Designing a minibinder against an ABM domain-containing protein

The binder covers a largely helical surface of an ABM domain-containing protein from a Chloroflexota bacterium. Isoleucine, valine, leucine and proline side chains form a hydrophobic patch there, accompanied by aspartates, arginine and lysine.

Target sequence: MHARVTQFQVDSRDIDLDIAQGVFERLVVPEMRKQMGYEGSYLLRTQDGKGLLVALWESEDAAVSSEHNGFYAEQLGKLLPLLGRNPSERQSYDVTFADHPVPVA

Starting binder, 72 residues: GLEEVYRKLLPRLARYTRDGAASVLAILLFLRSHPNASREEKRAFVSRIVRFMAKKHGRDNPEEDIRFFLSL

A model of the two together, with the target as the first chain:
Amino acid sequence: MHARVTQFQVDSRDIDLDIAQGVFERLVVPEMRKQMGYEGSYLLRTQDGKGLLVALWESEDAAVSSEHNGFYAEQLGKLLPLLGRNPSERQSYDVTFADHPVPVA
Amino acid sequence: GLEEVYRKLLPRLARYTRDGAASVLAILLFLRSHPNASREEKRAFVSRIVRFMAKKHGRDNPEEDIRFFLSL
Repeated sequence: MHARVTQFQVDSRDIDLDIAQGVFERLVVPEMRKQMGYEGSYLLRTQDGKGLLVALWESEDAAVSSEHNGFYAEQLGKLLPLLGRNPSERQSYDVTFADHPVPVA
Repeated sequence: GLEEVYRKLLPRLARYTRDGAASVLAILLFLRSHPNASREEKRAFVSRIVRFMAKKHGRDNPEEDIRFFLSL
């Protein structure tokens, strides 16, 4: 399992980040689910407008393929009007351990 | 819901299809979640998004689009 981690910042406009999450959930996630090898994602936020998107892929090849075919650039384009700038960093990780407790009903 | 409203508007907003569709949804999400925003706040948000779309796609009349979204 491979993780692509994208770091971004919205300049103190909390409403822009809320709207960006709404667009992500409605127009980006459905397209990510169609990509070969997509394994899910986590969106992490702070109160000062920092964001971290952890996208999980079956393999590094699957993650790289989604960038090579223009998919990533297209999805980023949906959010740029709200983010105001490109993400600050993008990093790749092998997922070597994960623990998922049983959800409390 | 909102997604259904968005889909119903797309044919009427065909000039905003492709890369503009997400910006249309952003404006709709703003207008629904902030119905008490002042006229200035609504115009500021709508103008920022529409002008970004116009610059990205080479459109030269963003004011018509701004007036459209503010009339919703």

All structures here are computer models, and effects on binding are predicted from them rather than measured.

At the start, the binder's second helix lays Ala22, Leu25, Ala26, Leu29 and Phe30 against the target. His34 joins from a loop, and the third helix adds Phe45, Arg48, Ile49 and Phe52. Each round changes the best binder so far, called the baseline, and is judged against it.

What does Ala22→Asp do in the binder's second helix? It is predicted to weaken binding greatly, so the baseline stays. Alanine rests against target Lys78, whereas the aspartate variant cannot be placed reliably. A nearby lysine does not guarantee a salt bridge, and this spot may lack room for a larger side chain.

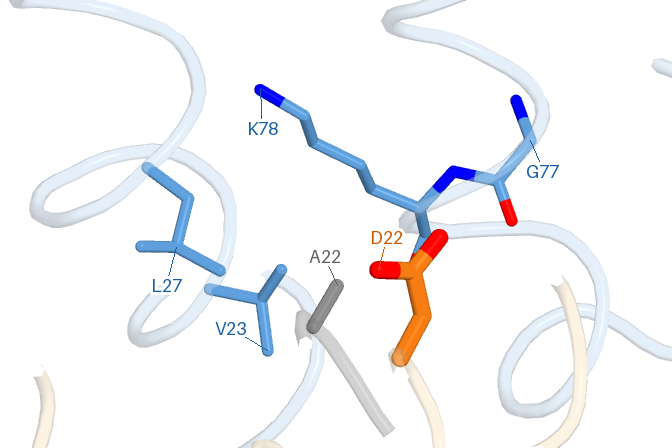
Ala22→Asp, with the old side chain gray, the new one orange, and target Val23, Leu27, Gly77 and Lys78 blue. Throughout, dashed lines are the polar contacts of just the one model drawn; the discussion ignores those that don't recur across predictions.

How do Ala22→Leu and Arg48→Leu fare together? The pair is predicted to weaken binding sharply and is dropped. In the baseline, binder Ala22 meets target Lys78, and binder Arg48 forms a salt bridge with target Asp16 despite lying near target Arg13. The variant finds no convincing fit, perhaps through crowding at position 22 or removal of the bridging charge.

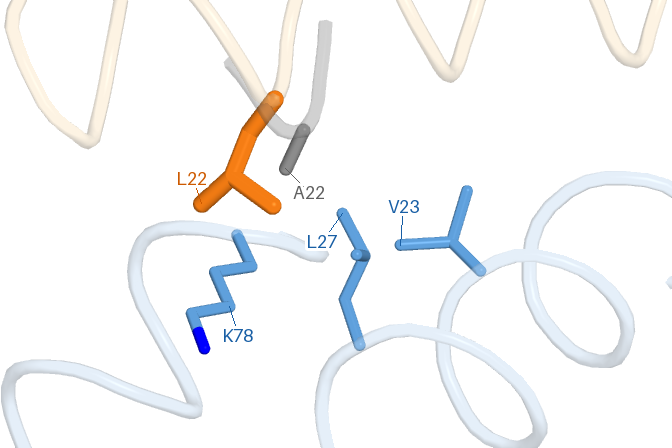
Ala22→Leu, overlaid on the earlier design's pose, beside target Val23, Leu27 and Lys78.

What about Tyr16→Glu in a binder loop, with Asp65→Glu in the fourth helix? These changes are predicted to strengthen binding, and both enter the baseline. Neither position holds a lasting contact with the target before or after. Elsewhere, binder Leu29 stops leaning on target Arg26, but the contacts do not explain the gain.

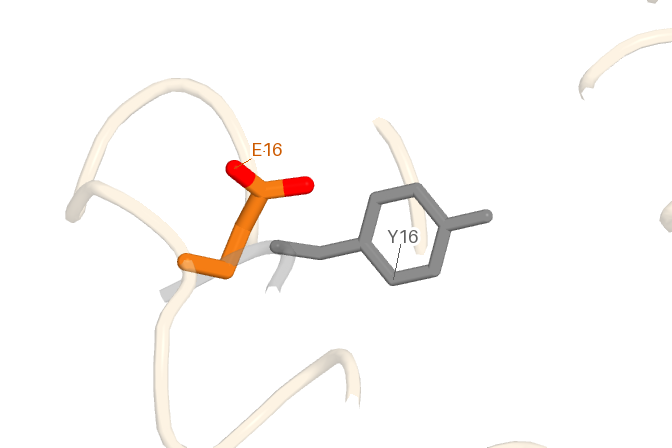
Tyr16→Glu, with no target residue near enough to show.

What follows from Arg18→Gly and His34→Arg, both in binder loops? Together they are predicted to strengthen binding and are carried forward. Position 18 trades a salt bridge with target Glu74 for a faint touch on target Lys78. Position 34 leaves target Ile15, and binder Arg32 now lies near the similarly charged target Arg26. These apparent losses leave the result unexplained, though glycine may let its loop bend more comfortably.

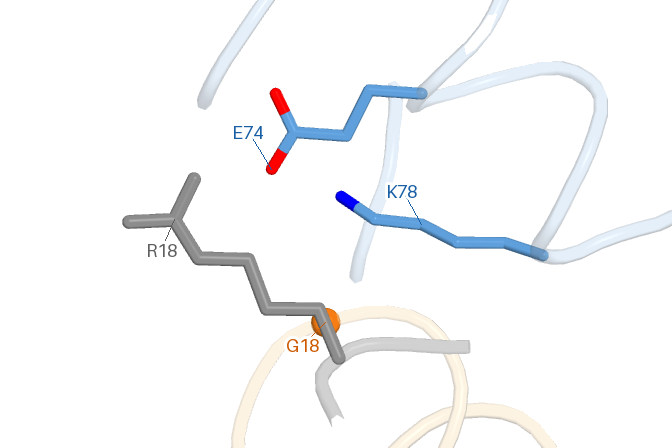
Arg18→Gly near target Glu74 and Lys78.

How does that loop respond to Gly18→Leu? Leucine is predicted to weaken binding, so glycine remains. Where glycine grazes target Lys78, leucine lies against target Glu74, and binder Arg32 is no longer close to target Arg26. A hydrophobic group may be a poor neighbor for glutamate, or the loop may need glycine's flexibility.

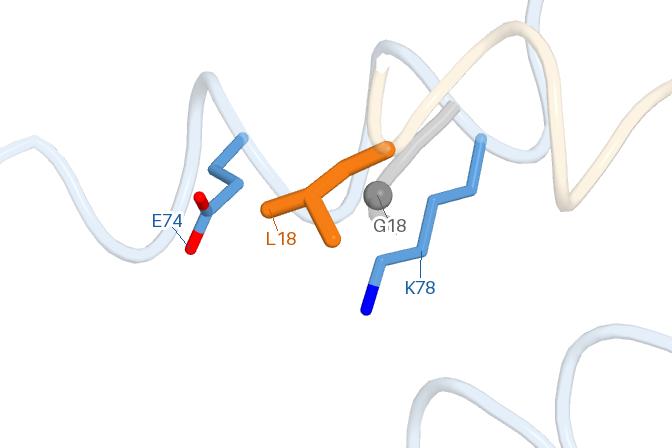
Gly18→Leu near target Glu74 and Lys78.

What happens when Glu41→Arg reverses a charge in the third helix? The reversal is predicted to strengthen binding and joins the baseline. Glutamate has no stable partner, but arginine forms a salt bridge with target Asp16, and binder Arg34 gains one with target Asp18. Positive charge appears to complement this acidic stretch, and here the effect belongs to a single change.

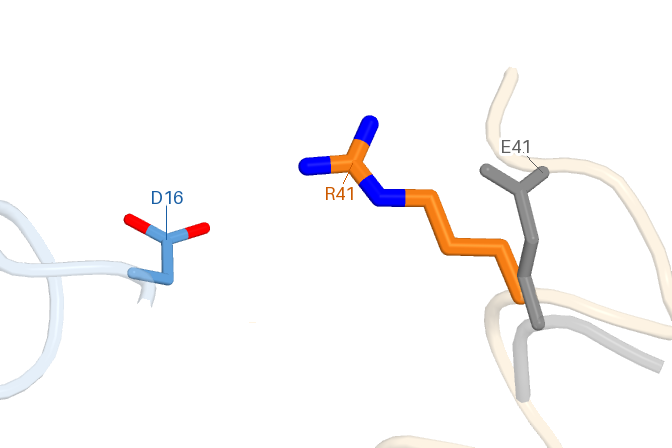
Glu41→Arg beside target Asp16.

What comes of enlarging two second-helix residues with Ala21→Leu and Ala26→Leu? This is predicted to weaken binding severely, and both alanines stay. Binder Ala21 only brushes target Leu27, while binder Ala26 sits against target Leu82. With the leucines, no dependable complex emerges, suggesting that the added bulk holds the helix off the surface.

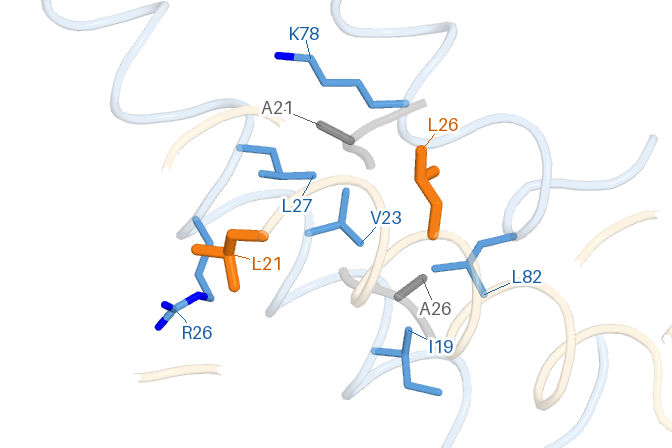
Ala21→Leu and Ala26→Leu among target Ile19, Val23, Arg26, Leu27, Lys78 and Leu82.

How does Glu16→Phe with Ala26→Ser compare? It is predicted to weaken binding substantially and is set aside. Binder position 16 still has no regular partner, and serine keeps alanine's contact with target Leu82, but the salt bridges from binder Arg34 and Arg41 disappear. A hydroxyl may be costly against leucine, although the loop change could equally be responsible.

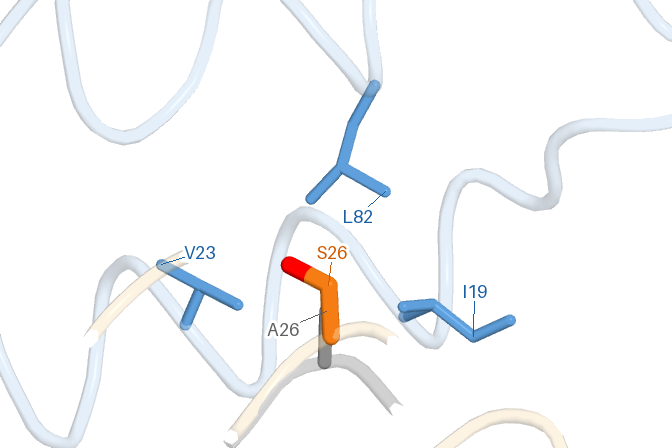
Ala26→Ser with target Ile19, Val23 and Leu82.

What if Leu29→Phe and Phe30→Val move the aromatic ring along the second helix? The exchange is predicted to weaken binding greatly, leaving the baseline as it is. Binder Leu29 fits against target Ile19, Gly22 and Arg26, and binder Phe30 also covers target Ile19. The variant has no trustworthy placement, which suggests that shape matters here as well as hydrophobicity.

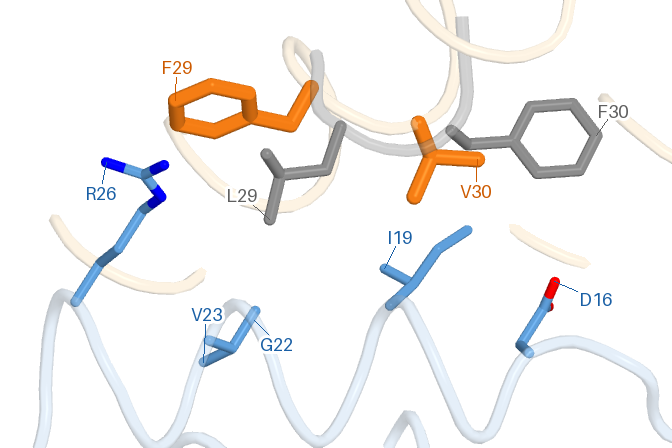
Leu29→Phe and Phe30→Val with target Asp16, Ile19, Gly22, Val23 and Arg26.

What is the effect of Asp19→Met, early in the second helix? Methionine is predicted to weaken binding sharply and is not kept. The aspartate lightly touches target Gly77 and Lys78, while methionine makes no persistent contact, though binder Met53 now reaches target Pro81. Aspartate may help by attracting the lysine or by stabilizing the start of its own helix.

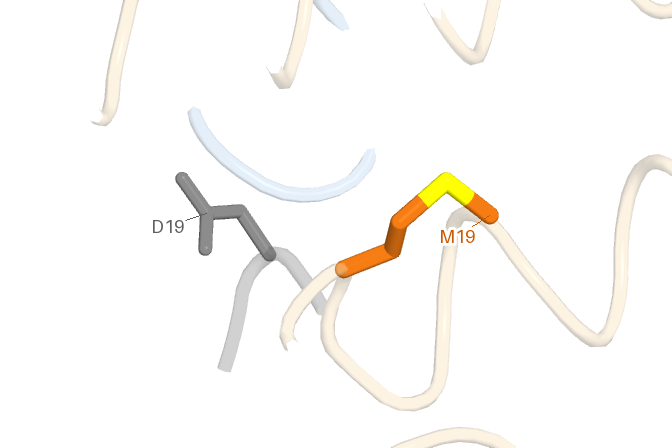
Asp19→Met, with the old binder overlaid on the new pose and no target residue near enough to show.

How does the isomer swap Leu29→Ile turn out? It is predicted to weaken binding, so leucine stays. Isoleucine retains target Ile19 and Gly22 but loses target Arg26, and binder Arg41 loses its bridge to target Asp16. Branching nearer the backbone probably fills the space over the target's glycine less well.

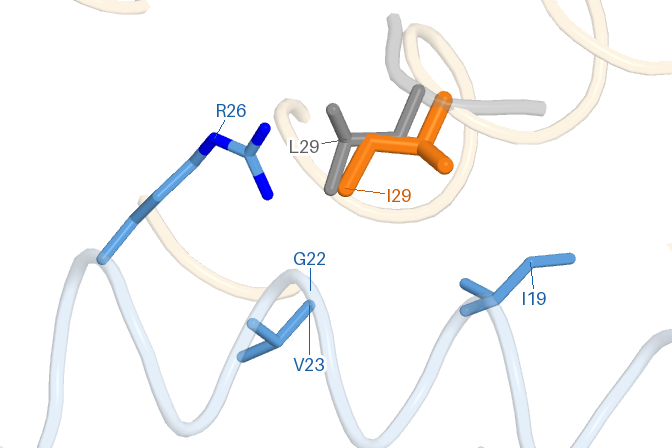
Leu29→Ile with target Ile19, Gly22, Val23 and Arg26.

What do Leu25→Ile and Ala26→Val do in the middle of that helix? They are predicted to weaken binding severely and are discarded. In the baseline, binder Leu25 spans target Val23, Arg26 and Leu27, and binder Ala26 meets target Leu82. No credible arrangement is found for the variant. Both new residues branch close to the backbone, which may crowd the interface or strain the helix.

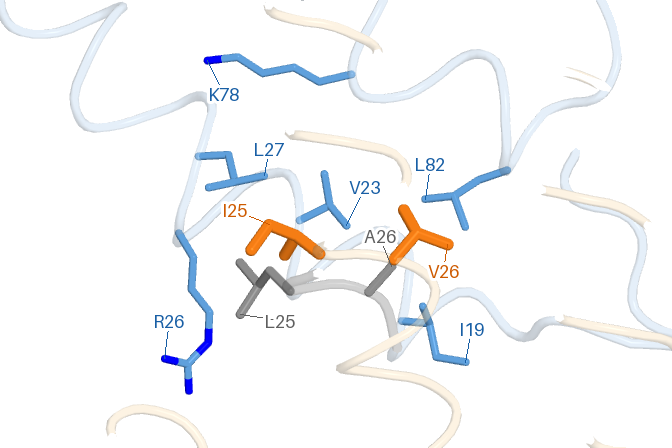
Leu25→Ile and Ala26→Val among target Ile19, Val23, Arg26, Leu27, Lys78 and Leu82.

Where does a round combining Leu13→Gln and Phe52→His lead? The combination is predicted to weaken binding greatly, and the baseline holds. Position 13, in the first helix, has no sustained target contact either way. Binder Phe52 covers target Leu80 and Pro81, but histidine keeps only the proline. Binder Arg41 also loses its salt bridge, while binder Arg32 parts from target Arg26. Added polarity could harm the interface, the binder's fold or both.

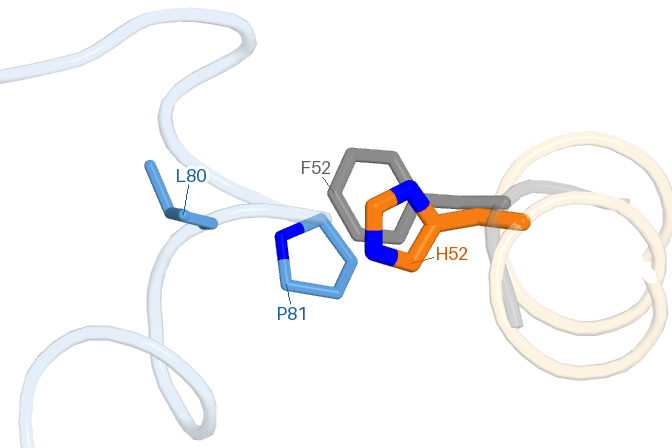
Phe52→His beside target Leu80 and Pro81.

How about Leu25→Tyr with Ile49→Met? This pair is predicted to weaken binding by a wide margin and is left behind. Tyrosine keeps leucine's partners, target Val23, Arg26 and Leu27, and methionine reaches target Pro81 as well as Leu82. Binder Asp19 settles onto target Gly77 and Lys78, and binder Arg32 is no longer near target Arg26. These seemingly helpful contacts do not account for the result.

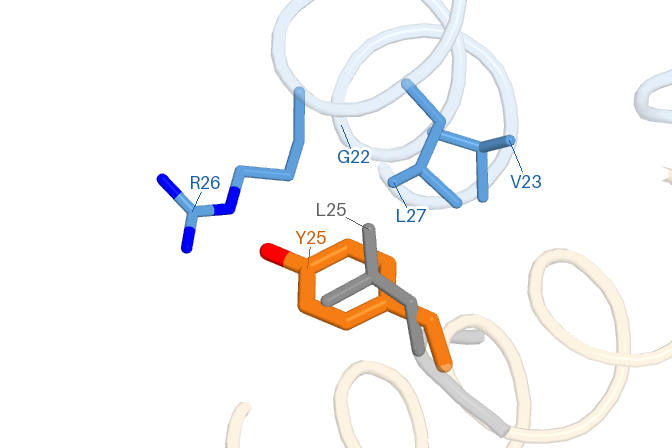
Leu25→Tyr with target Gly22, Val23, Arg26 and Leu27.

What does Ala21→Ile do on its own? The change is predicted to weaken binding, so alanine is retained. Either side chain merely skims target Leu27, and binder Arg32 again separates from target Arg26. The contacts offer no clear cause, but the extra bulk seems to buy no useful packing.

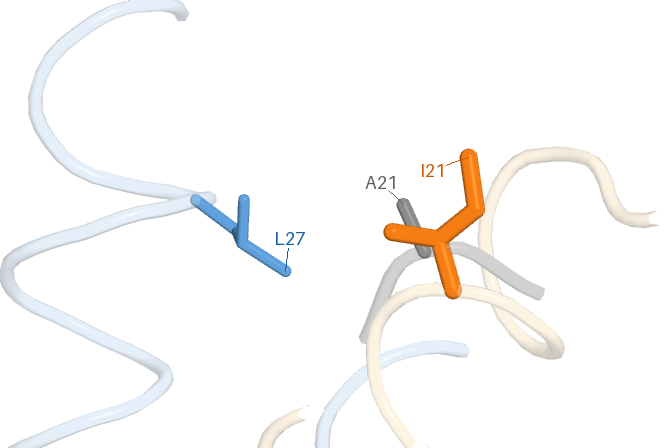
Ala21→Ile beside target Leu27.

What results from Leu29→Val with Phe30→Trp? Shrinking one and enlarging the other is predicted to weaken binding drastically, and neither is adopted. Both original residues lie against target Ile19, with the leucine also meeting target Gly22 and Arg26. The variant's position on the target is uncertain. Valine may be too short, tryptophan too large, or both.

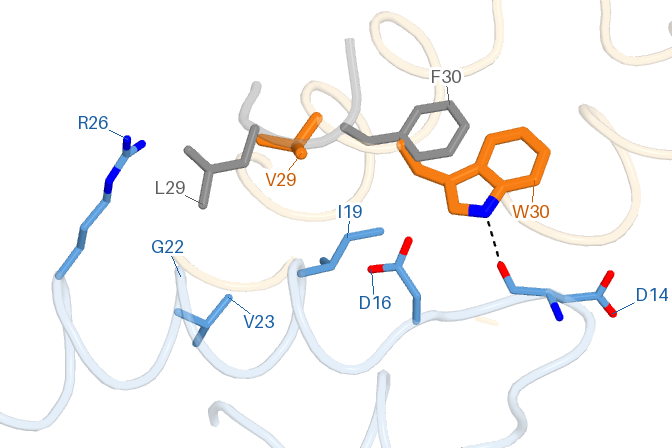
Leu29→Val and Phe30→Trp with target Asp14, Asp16, Ile19, Gly22, Val23 and Arg26.

How does the third helix take Phe52→Ile? Isoleucine is predicted to weaken binding greatly, so phenylalanine stays. Contact with target Pro81 survives, but that with target Leu80 goes, as does the bridge from binder Arg41 to target Asp16. Since isoleucine is also hydrophobic, the ring's reach and broad face probably matter.

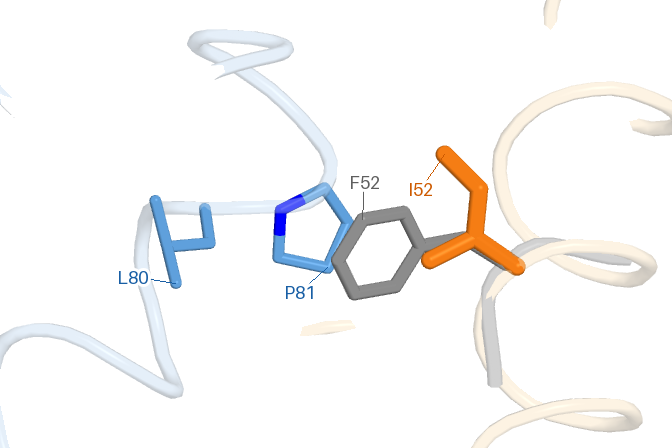
Phe52→Ile beside target Leu80 and Pro81.

What happens when Pro11→Ser, in the first helix, accompanies Phe52→His? The two are predicted to weaken binding sharply and are not retained. Position 11 has no consistent target contact before or after, and histidine here keeps both target Leu80 and Pro81, so the contacts leave the loss unexplained. A polar ring may suit these nonpolar partners poorly, but histidine is never tested alone.

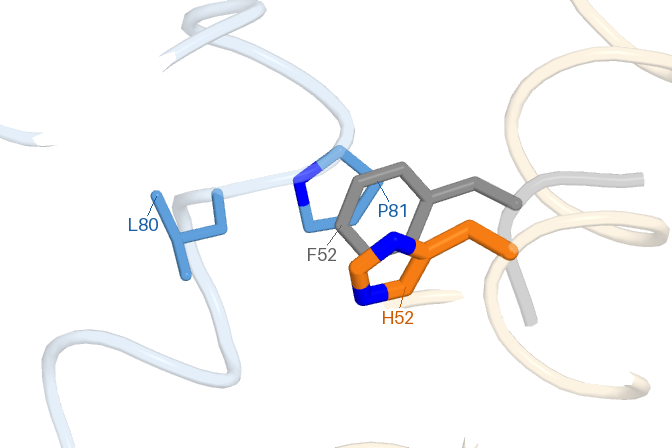
Phe52→His with target Leu80 and Pro81.

The best design overall carries Tyr16→Glu, Arg18→Gly, His34→Arg, Glu41→Arg and Asp65→Glu. Together these are predicted to strengthen binding greatly over the start, and the interface is modelled with confidence.

Final binder: GLEEVYRKLLPRLARETGDGAASVLAILLFLRSRPNASRERKRAFVSRIVRFMAKKHGRDNPEEEIRFFLSL

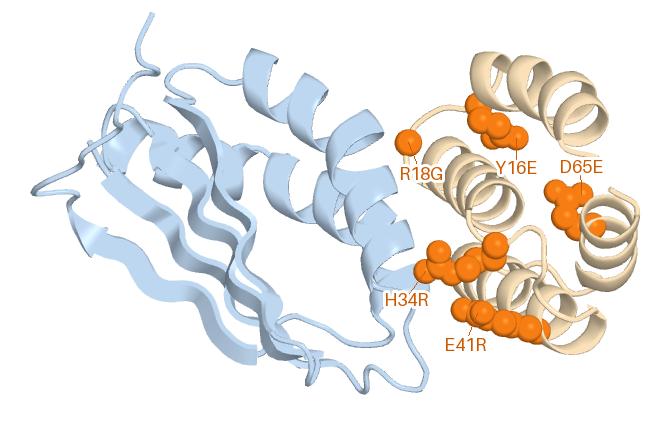
The final complex, with the target pale blue, the binder pale orange and side chains that differ from the start as orange spheres.

Against this target, the predictions favor a closely fitted hydrophobic center. Binder Leu25 lies on target Val23, Arg26 and Leu27, and binder Leu29 on target Ile19, Gly22 and Arg26. Binder Phe30, Phe45 and Ile49 between them cover target Ile19 and Leu82, while binder Phe52 presents a nonpolar ring to target Leu80 and Pro81. Single changes support leucine at 29 and phenylalanine at 52. The evidence at 25, 30 and 49 comes from paired changes, and 45 is untested.

Around that center, the predictions favor small binder residues, with glycine at 18 and alanine at 21, 22 and probably 26, along with aspartate at 19. They also favor positive charge facing the target's acidic stretch. In the final model, binder Arg41 pairs with target Asp16, binder Arg34 pairs with target Asp16 and Asp18, and binder Arg48 hydrogen-bonds to the backbone of target Asp14. They argue against adding bulk or charge at those alanines, branching near the backbone at the second helix's contact positions, and giving up the nonpolar ring at 52.